Biochemist: The target is a STAS domain-containing protein from unclassified Amycolatopsis, and the binder is an antibody Fv with a heavy chain (H:) and a light chain (L:).
Target sequence: MPSHENASAGSSADDSLVVARRHIDGVTVLTVTGEVDLLTVADFTAALGSVPPGPLALDLTGVTFLDSSGINAILRASGKVEAAGDRLLVIADIADETDTVGRPLRLSGADELLTFAPSVTAALARLR
Starting design: VH: EVKLHQSGAELVNPGASVKISCKAPGYDFGDDFTEWVKQRPGHGLEWIGEIITALDRTNYNEKFKDKATFTADTSSNTAYMQLSSLTSDDSAVYYCAKLAFAYWGQGTTVTVSS VL: DIELTQSPSSMYASLGERVTITCKASQDISRWLNWFQQKPGKSPKTLIYHASKLLDGVPSRFSGSGSGQDYSLIISSLEFEDMGIYYCLQGYDYPFTFGGGTKLELK

A model of the two together, with the target as the first chain:
Amino acid sequence: MPSHENASAGSSADDSLVVARRHIDGVTVLTVTGEVDLLTVADFTAALGSVPPGPLALDLTGVTFLDSSGINAILRASGKVEAAGDRLLVIADIADETDTVGRPLRLSGADELLTFAPSVTAALARLR
Amino acid sequence: EVKLHQSGAELVNPGASVKISCKAPGYDFGDDFTEWVKQRPGHGLEWIGEIITALDRTNYNEKFKDKATFTADTSSNTAYMQLSSLTSDDSAVYYCAKLAFAYWGQGTTVTVSS
Amino acid sequence: DIELTQSPSSMYASLGERVTITCKASQDISRWLNWFQQKPGKSPKTLIYHASKLLDGVPSRFSGSGSGQDYSLIISSLEFEDMGIYYCLQGYDYPFTFGGGTKLELK
């Protein structure tokens, strides 16, 4: 069980996932470090669920592994944000065919449902 | 121990079709990836393909694209694989798997007889 | 297609022995490799995912290692319940593919 039920940012029990939350200019920024997989996806999902209503920037540049469970959590979060009338932007290098985040997103086709920015700064400029 | 529950064994005639179900009770995987695998003695394990319900997307191993059809019912949290035009080569145990193959169903034995 | 070559194809081992099973990929698969065990008449049970991560409920005597093309499953001290067939699986690129298996039998 995650130990951070009241925290706005979560971390995994084994140091494989850290999620930091910031609020900048009306945008929530989640910065994710480590591995997003079946062992950590519960913590990742809880962090996504704790985000207040509004635009979301999801910074995945520190992610070192992303499996199908993590992809599904991102897609569910994107659908929820968009259903509320807000936007989610993912910070990841989708163009690099070897990127540890971009490649699984492209291979599964999930990239076709997501919108990307090259940096947090670029995401904030587009979400405000 | 995650339990993926598959439908029961099938004994069918050549040329028939079967539909195998895969359900993950206690967890909503309606939008999740579902993998399908064939196992025959002497032929090892073969990936048939996957369905990604959230993307309305299927990816088939080219070997099985004319044999298998994947569907899903999100309201019942169940994925399906239909096998068509069955021959003796289709007699096998068929598995579903989820979460990057971390969890497997119990298997569905299909036996094609005359 | 990415080929996975398991070695050995079969082996005998004694209780308490350290067992190593290898899986070699035909290309770099970036640690997208699972190990699973299958006993006769049973469904597969995944032991290791992402090359080295132990799934919950799997005994700590199991471990995995490797990167690039070369991967290993290690049983530090063999127990009777560890008899069965062990498979590797790559999820790096389509079509996903399996190793040929390693049958582990009690000596």

Structural biologist: Every structure and every shift in binding discussed here is computed, not measured, so take each as a prediction.

Biochemist: The first step makes two swaps, counting positions straight along each chain. One is H: D to S at position 32, in CDR-H1, where D32 hydrogen-bonds to target N72 and forms a salt bridge with target R76. The other is L: W to N at position 32, in CDR-L1, where W32 rests against target F65, L66 and D67. How does binding shift, if at all?

Structural biologist: Predicted binding doesn't shift, so the starting design remains the current lead. H:S32 only brushes target N72, and L:N32 only grazes target F65. The contacts don't explain why losing so much costs so little, and one swap may be masking the other.

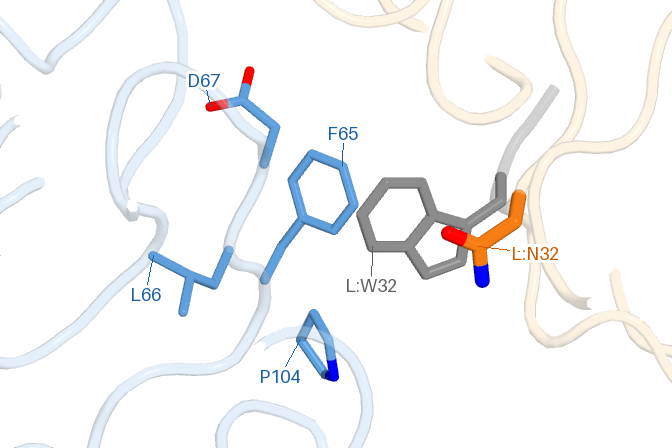
Close-up of L: W to N at position 32 near target F65, L66, D67 and P104, with the old side chain gray, the new one orange and the target blue. Here and below, any dashes link polar atoms that lie close in one sampled model; the text follows the consensus of the predictions, so the two can differ.

Biochemist: Next, H: D to V at position 32, together with H: R to T at position 57. In CDR-H2, R57 has a salt bridge with target E112, a side-chain hydrogen bond to the backbone of target S108, and contact with target G109. How does this variant stack up against the current lead?

Structural biologist: Far behind it, by prediction, so neither swap is kept. The model gives no trustworthy placement for V32 or T57, so there are no new contacts to read. Both swaps remove a charge that had an opposite partner on the target, which may be the trouble, but the pair can't be separated.

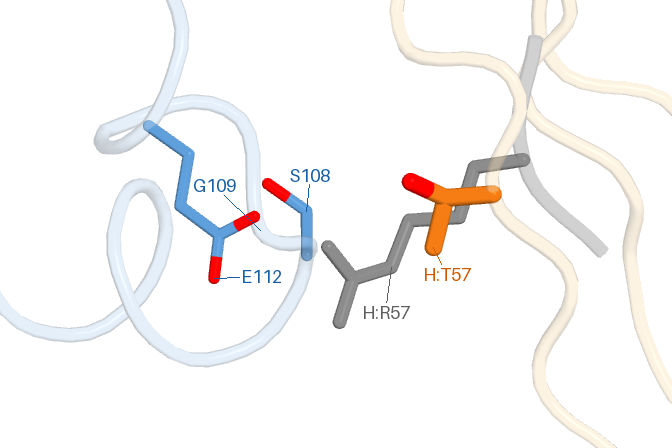
Close-up of H: R to T at position 57, with target S108, G109 and E112.

Biochemist: Now a single swap, H: D to Y at position 28, in CDR-H1. D28 reaches target R76 through a backbone hydrogen bond. Does Y improve recognition of the target?

Structural biologist: No; predicted recognition is unaffected, and the current lead stands. Y28 settles on nothing in the target. The D side chain wasn't making the original contact, which may be why replacing it matters little here.

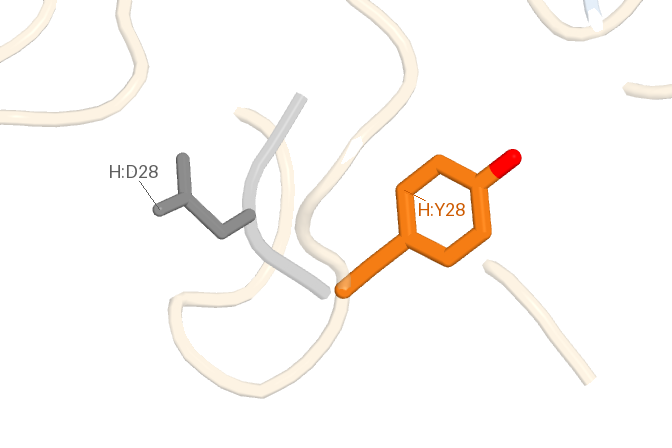
Close-up of H: D to Y at position 28, with the old binder laid onto the new pose and no target residue close enough to be drawn.

Biochemist: The next step pairs H: L to Q at position 55 with L: L to F at position 54. H:L55, in CDR-H2, sits against target L75, G109, A110 and L113. L:L54, in CDR-L2, has no lasting contact. Is the variant predicted to be an improvement on the current lead?

Structural biologist: No, roughly equal, so the lead doesn't change. H:Q55 keeps only target L113, while L:F54 just grazes target L39. Polar Q should suit that greasy patch less well than L, yet the ranking shows no cost, and the contacts don't say why.

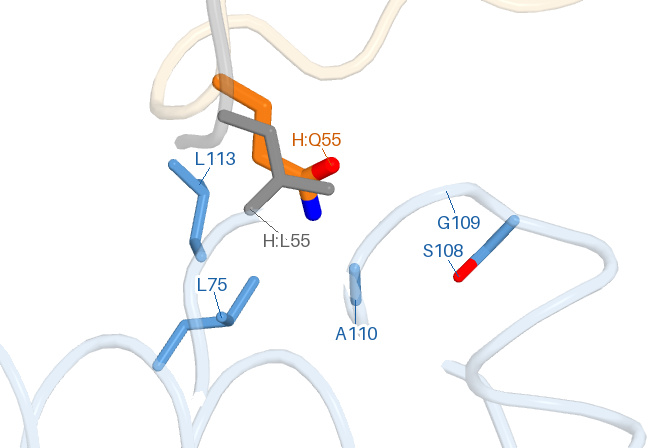
Close-up of H: L to Q at position 55, with target L75, S108, G109, A110 and L113.

Biochemist: Here H: D to S at position 32 returns, this time with H: A to L at position 54, in CDR-H2. D32 still holds target N72 and R76, and A54 lightly touches target L75 and L113. Would you call the result a stronger or weaker binder?

Structural biologist: Stronger, by prediction, and both swaps carry forward into the new current lead. S32 keeps the hydrogen bond to target N72 but gives up the salt bridge, while L54 now lies against target L75 and R76. The larger nonpolar side chain probably helps by covering L75, though the two swaps were not tested apart.

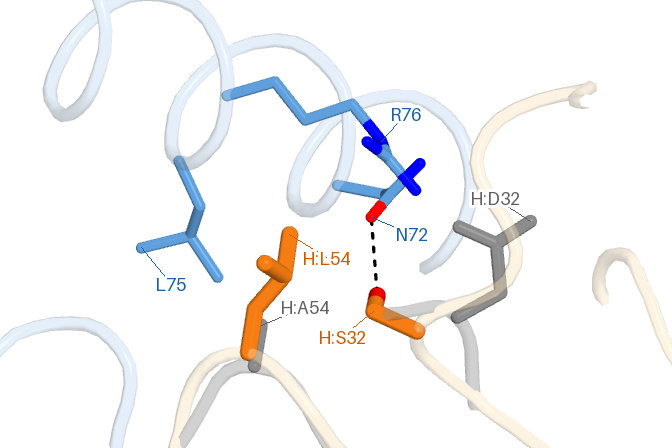
Close-up of H: A to L at position 54 and H: D to S at position 32, with target N72, L75 and R76.

Biochemist: From that lead, take L: Y to F at position 49, a framework residue, plus L: G to S at position 91, in CDR-L3. Y49 lies against target D37, L38, F65 and D67 and hydrogen-bonds to D67. G91 touches nothing lasting. How does binding shift, if at all?

Structural biologist: It shifts upward in the predictions, and both swaps join the current lead. F49 now sits against target D37, L38 and L39, while S91 still has no steady partner. Elsewhere, H:I52 gains target S108, but H:G30 and H:S32 lose their hydrogen bonds to target N72. Contacts alone don't account for the gain; F, lacking the polar hydroxyl, may simply suit L38 and L39 better.

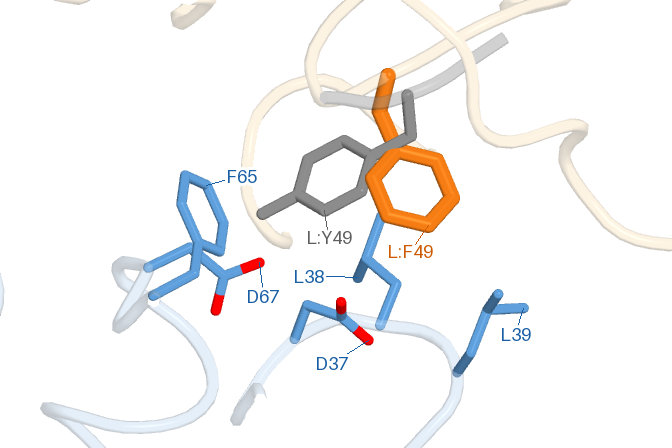
Close-up of L: Y to F at position 49, with target D37, L38, L39, F65 and D67.

Biochemist: Now L: W to F at position 32 on its own. W32 covers target F65, L66, D67 and P104. How does the variant stack up against the current lead?

Structural biologist: Ahead of it, by prediction, so F32 is carried forward. It keeps target F65, L66 and D67 and lets go of P104. The hydrogen bonds from H:G30 and H:S32 to target N72 also reappear. A smaller aromatic ring seems to be enough for this patch and may fit it more comfortably.

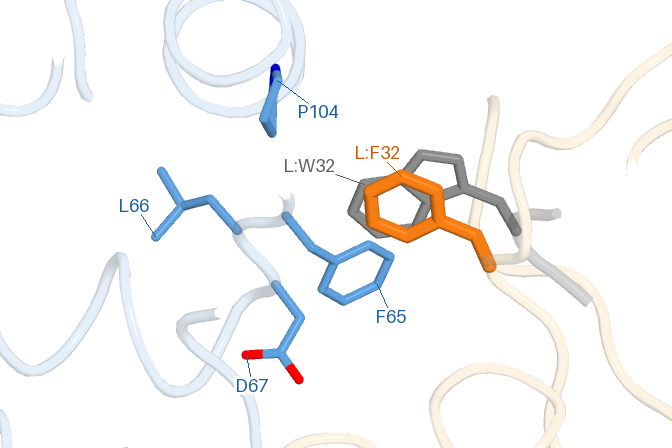
Close-up of L: W to F at position 32, with target F65, L66, D67 and P104.

Biochemist: Next is H: A to M at position 102, in CDR-H3, where A102 only skims target L38. Does M improve recognition?

Structural biologist: No, predicted recognition worsens, and A102 stays. M102 does settle against target L38, and H:L99 picks up target S69, but the hydrogen bonds from H:G30 and H:S32 to target N72 vanish. The longer side chain may be disturbing its surroundings, so a new contact isn't automatically a gain.

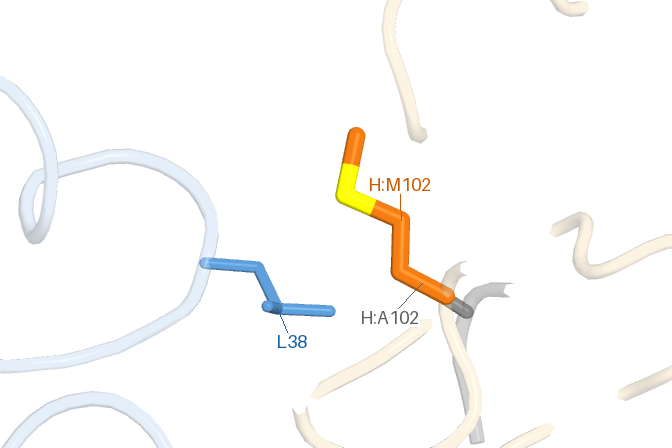
Close-up of H: A to M at position 102, with target L38.

Biochemist: Two swaps again: H: D to W at position 28 and H: A to Y at position 100, in CDR-H3. In this lead D28 has a salt bridge with target R76, and A100 rests on target L38. Is this predicted to be an improvement?

Structural biologist: No, a large step backward in the predictions; the current lead is unchanged. W28 finds no lasting partner. Y100 touches target L38 and D67, while L:F32 loses D67. Bulky Y may be crowding F32, but W28 also gives up a charge pairing, so the blame can't be assigned.

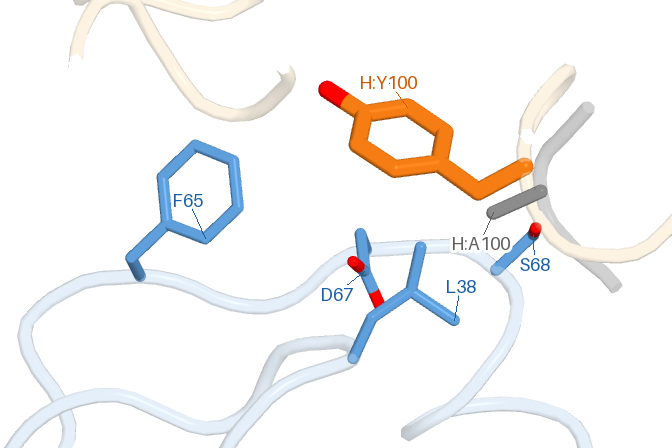
Close-up of H: A to Y at position 100, with target L38, F65, D67 and S68.

Biochemist: Then H: S to R at position 32 with L: Y to P at position 92, in CDR-L3. S32 hydrogen-bonds to target N72 through both backbone and side chain. Y92 lies against target R103 and hydrogen-bonds to it, also through both. Stronger or weaker?

Structural biologist: Much weaker, by prediction, and neither swap is kept. Neither new residue is placed reliably, so there are no contacts to compare. R32 would bring positive charge close to target R76, a likely problem, but P92 changes the site at R103 too, and the step can't separate them.

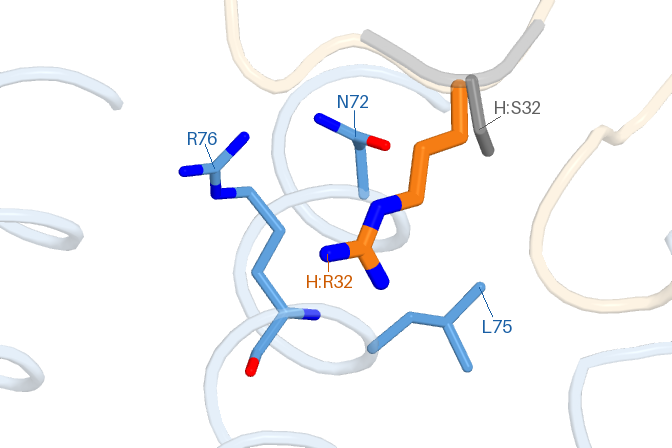
Close-up of H: S to R at position 32, with target N72, L75 and R76.

Biochemist: A single swap now: H: F to L at position 33, in CDR-H1. F33 fills in against target S68, I71 and N72. How does binding shift, if at all?

Structural biologist: It shifts far downward in the predictions, so F33 stays. L33 merely brushes target S68 and N72 and no longer reaches I71, and the hydrogen bonds from H:G30 and H:S32 to N72 go as well. L is nonpolar too, so the likely loss is the larger, flat aromatic surface.

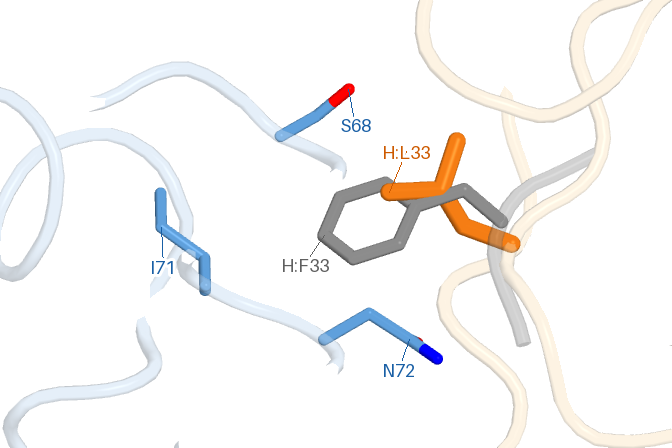
Close-up of H: F to L at position 33, with target S68, I71 and N72.

Biochemist: The same position with a different residue, H: F to H at position 33, alongside L: Y to G at position 94, in CDR-L3. F33 has the contacts you just described, and Y94 rests on target L107. How does the variant stack up against the current lead?

Structural biologist: Far behind it, by prediction; both original residues remain. H33 keeps target S68 and N72 but not I71, and G94 hardly meets L107. L:D93 and L:F96 gain contact with target R103 and L107, but H:D28 loses its salt bridge with R76, H:L99 loses L38 and L:F32 loses D67. H is aromatic but more polar than F, which probably suits I71 poorly, though G94 may share the blame.

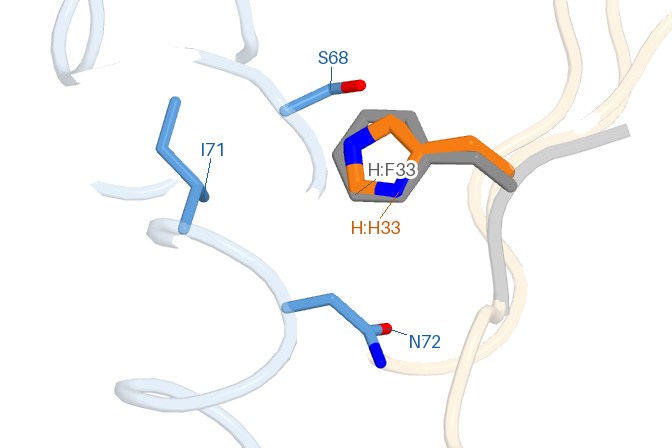
Close-up of H: F to H at position 33, with target S68, I71 and N72.

Biochemist: Now H: R to T at position 57 with L: F to Y at position 49. R57 still has its salt bridge to target E112 and its hold on S108 and G109, and F49 lies against target D37, L38 and L39. Does the pair improve recognition?

Structural biologist: No, predicted recognition worsens greatly, and the lead is unchanged. T57 only grazes target S108. Y49 keeps all of F49's contacts and adds a side-chain hydrogen bond to the backbone of target L39. T is short and uncharged, so losing the E112 salt bridge is the likelier cause, though Y49 isn't cleared.

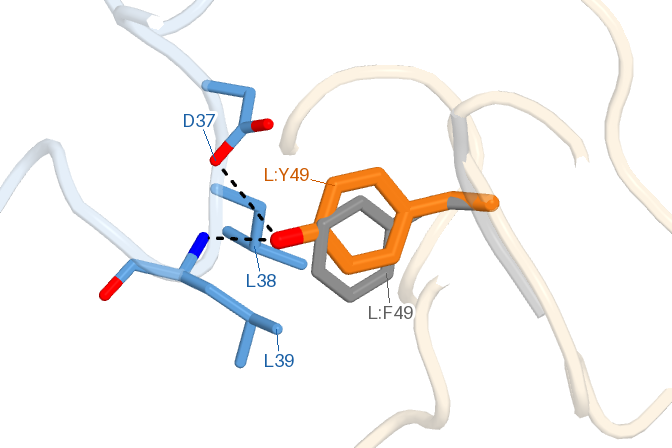
Close-up of L: F to Y at position 49, with target D37, L38 and L39.

Biochemist: Next, H: D to T at position 31, in CDR-H1, where D31 just skims target N72. Is it predicted to be an improvement on the current lead?

Structural biologist: No, a step backward by prediction, so D31 stays. T31 has no lasting contact, and neighboring H:S32 loses its side-chain hydrogen bond to target N72. That loss may contribute, but the contacts give only a thin explanation.

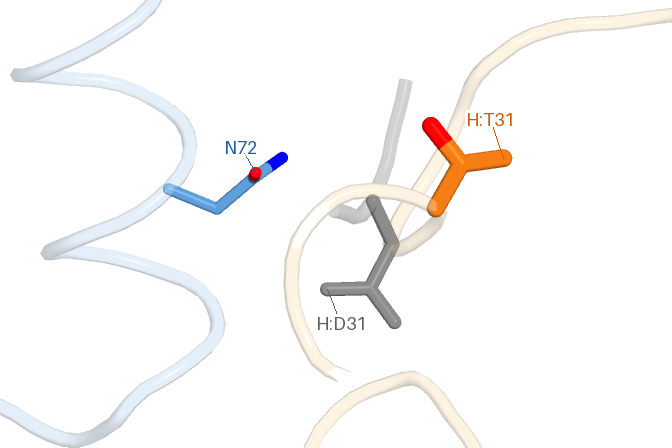
Close-up of H: D to T at position 31, with target N72.

Biochemist: L: F to Y at position 49 comes back, now with L: Y to V at position 94. F49 sits on target D37, L38 and L39, and Y94 on L107. Would the result be a stronger or weaker binder?

Structural biologist: Much weaker, by prediction; neither swap is adopted. Both new residues keep the old contacts, and Y49 again adds a hydrogen bond to the backbone of target L39. H:A100 also gains a backbone hydrogen bond to target S68. The losses lie elsewhere: H:D28 with R76, and L:F32 with L66 and D67. The contacts at the swapped positions don't explain the drop.

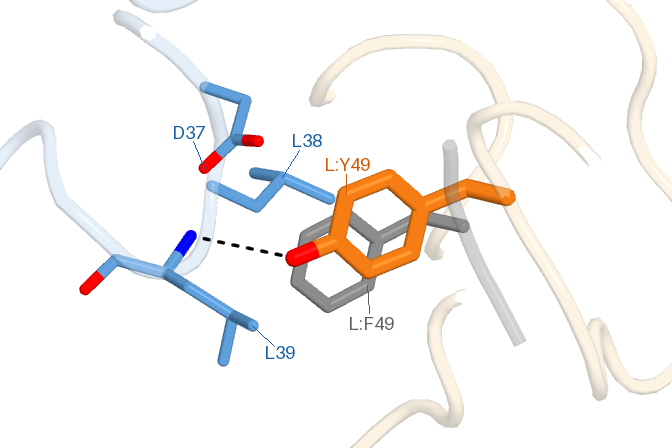
Close-up of L: F to Y at position 49, with target D37, L38 and L39.

Biochemist: Two neighbors in CDR-L1 change together: L: R to F at position 31 and L: F to L at position 32. R31 lightly touches target F65, while F32 covers F65, L66 and D67. How does binding shift, if at all?

Structural biologist: Far downward in the predictions, so both originals stay. F31 has no lasting contact, and L32 keeps only target F65. L:H50 also loses E35 and its hydrogen bond to D37, and L:Y92 loses a hydrogen bond to R103. L has no aromatic ring to spread across the patch, a plausible cause, though R31's replacement may add to it.

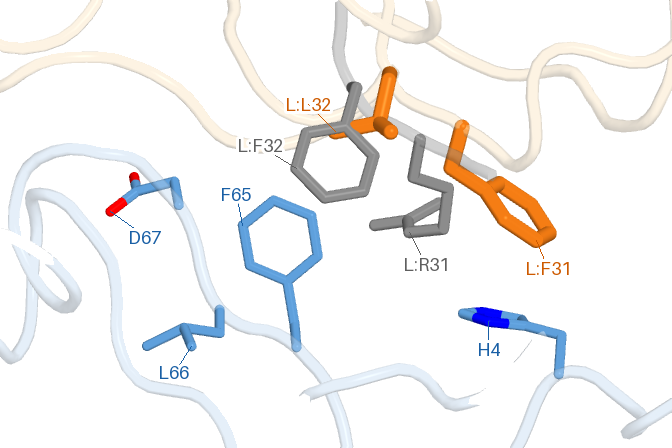
Close-up of L: F to L at position 32 and L: R to F at position 31, with target H4, F65, L66 and D67.

Biochemist: And L: L to S at position 55, in CDR-L2, where L55 slightly touches target L38? How does it stack up against the current lead?

Structural biologist: Roughly level, by prediction, so L55 is retained. S55 makes no lasting contact. L55 was contributing little, which probably explains why a small polar residue does no visible harm.

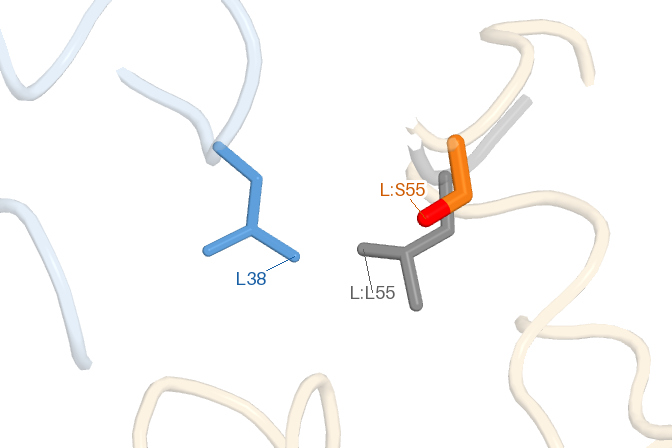
Close-up of L: L to S at position 55, with target L38.

Biochemist: Which design stands at the end?

Structural biologist: The one set by L: W to F at position 32. It carries H:S32, H:L54, L:F32, L:F49 and L:S91, and it is predicted to bind far better than the starting design.
Final design: VH: EVKLHQSGAELVNPGASVKISCKAPGYDFGDSFTEWVKQRPGHGLEWIGEIITLLDRTNYNEKFKDKATFTADTSSNTAYMQLSSLTSDDSAVYYCAKLAFAYWGQGTTVTVSS VL: DIELTQSPSSMYASLGERVTITCKASQDISRFLNWFQQKPGKSPKTLIFHASKLLDGVPSRFSGSGSGQDYSLIISSLEFEDMGIYYCLQSYDYPFTFGGGTKLELK

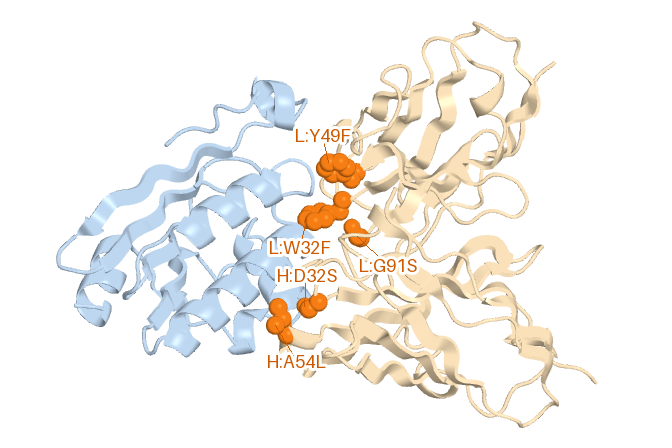
The whole final complex, with the target pale blue, the binder pale orange and the side chains that differ from the start shown as orange spheres.

Biochemist: So what does this target want from a binder?

Structural biologist: The predictions favor an aromatic, nonpolar side chain at H:33, against target S68, I71 and N72. L alone falls far behind there, and H does too, though in a pair. At L:32, facing target F65, L66 and D67, F beats W in a clean comparison. L fares badly alongside another swap, while N was level in the starting design, so the need for a ring is likely but not settled.

At H:57, the predictions favor a long, positively charged R for target E112 and S108. T appears in two steps that fall far back, both paired. L at H:54, beside target L75, and S at H:32, beside N72, came in together with a gain, so their shares are unknown. V and R at H:32 both sit in failed pairs. F at L:49 suits target L38 and L39; it arrived with S91, and both returns to Y came in pairs that dropped sharply.

Biochemist: And what should a designer avoid?

Structural biologist: Avoid bulk in CDR-H3 near target L38: M at H:102 is predicted to hurt, and Y at H:100 belongs to a failed pair. Keep D at H:31, and be wary of changing L:Y92, which meets target R103, though P was only tried in a pair. L:55 looks tolerant. H:28 accepted Y in the starting design, but D28 later pairs with target R76, so that freedom may not carry over. Above all, don't judge a swap by its new contacts alone: M102 and Y49 both gained some in variants predicted to bind worse.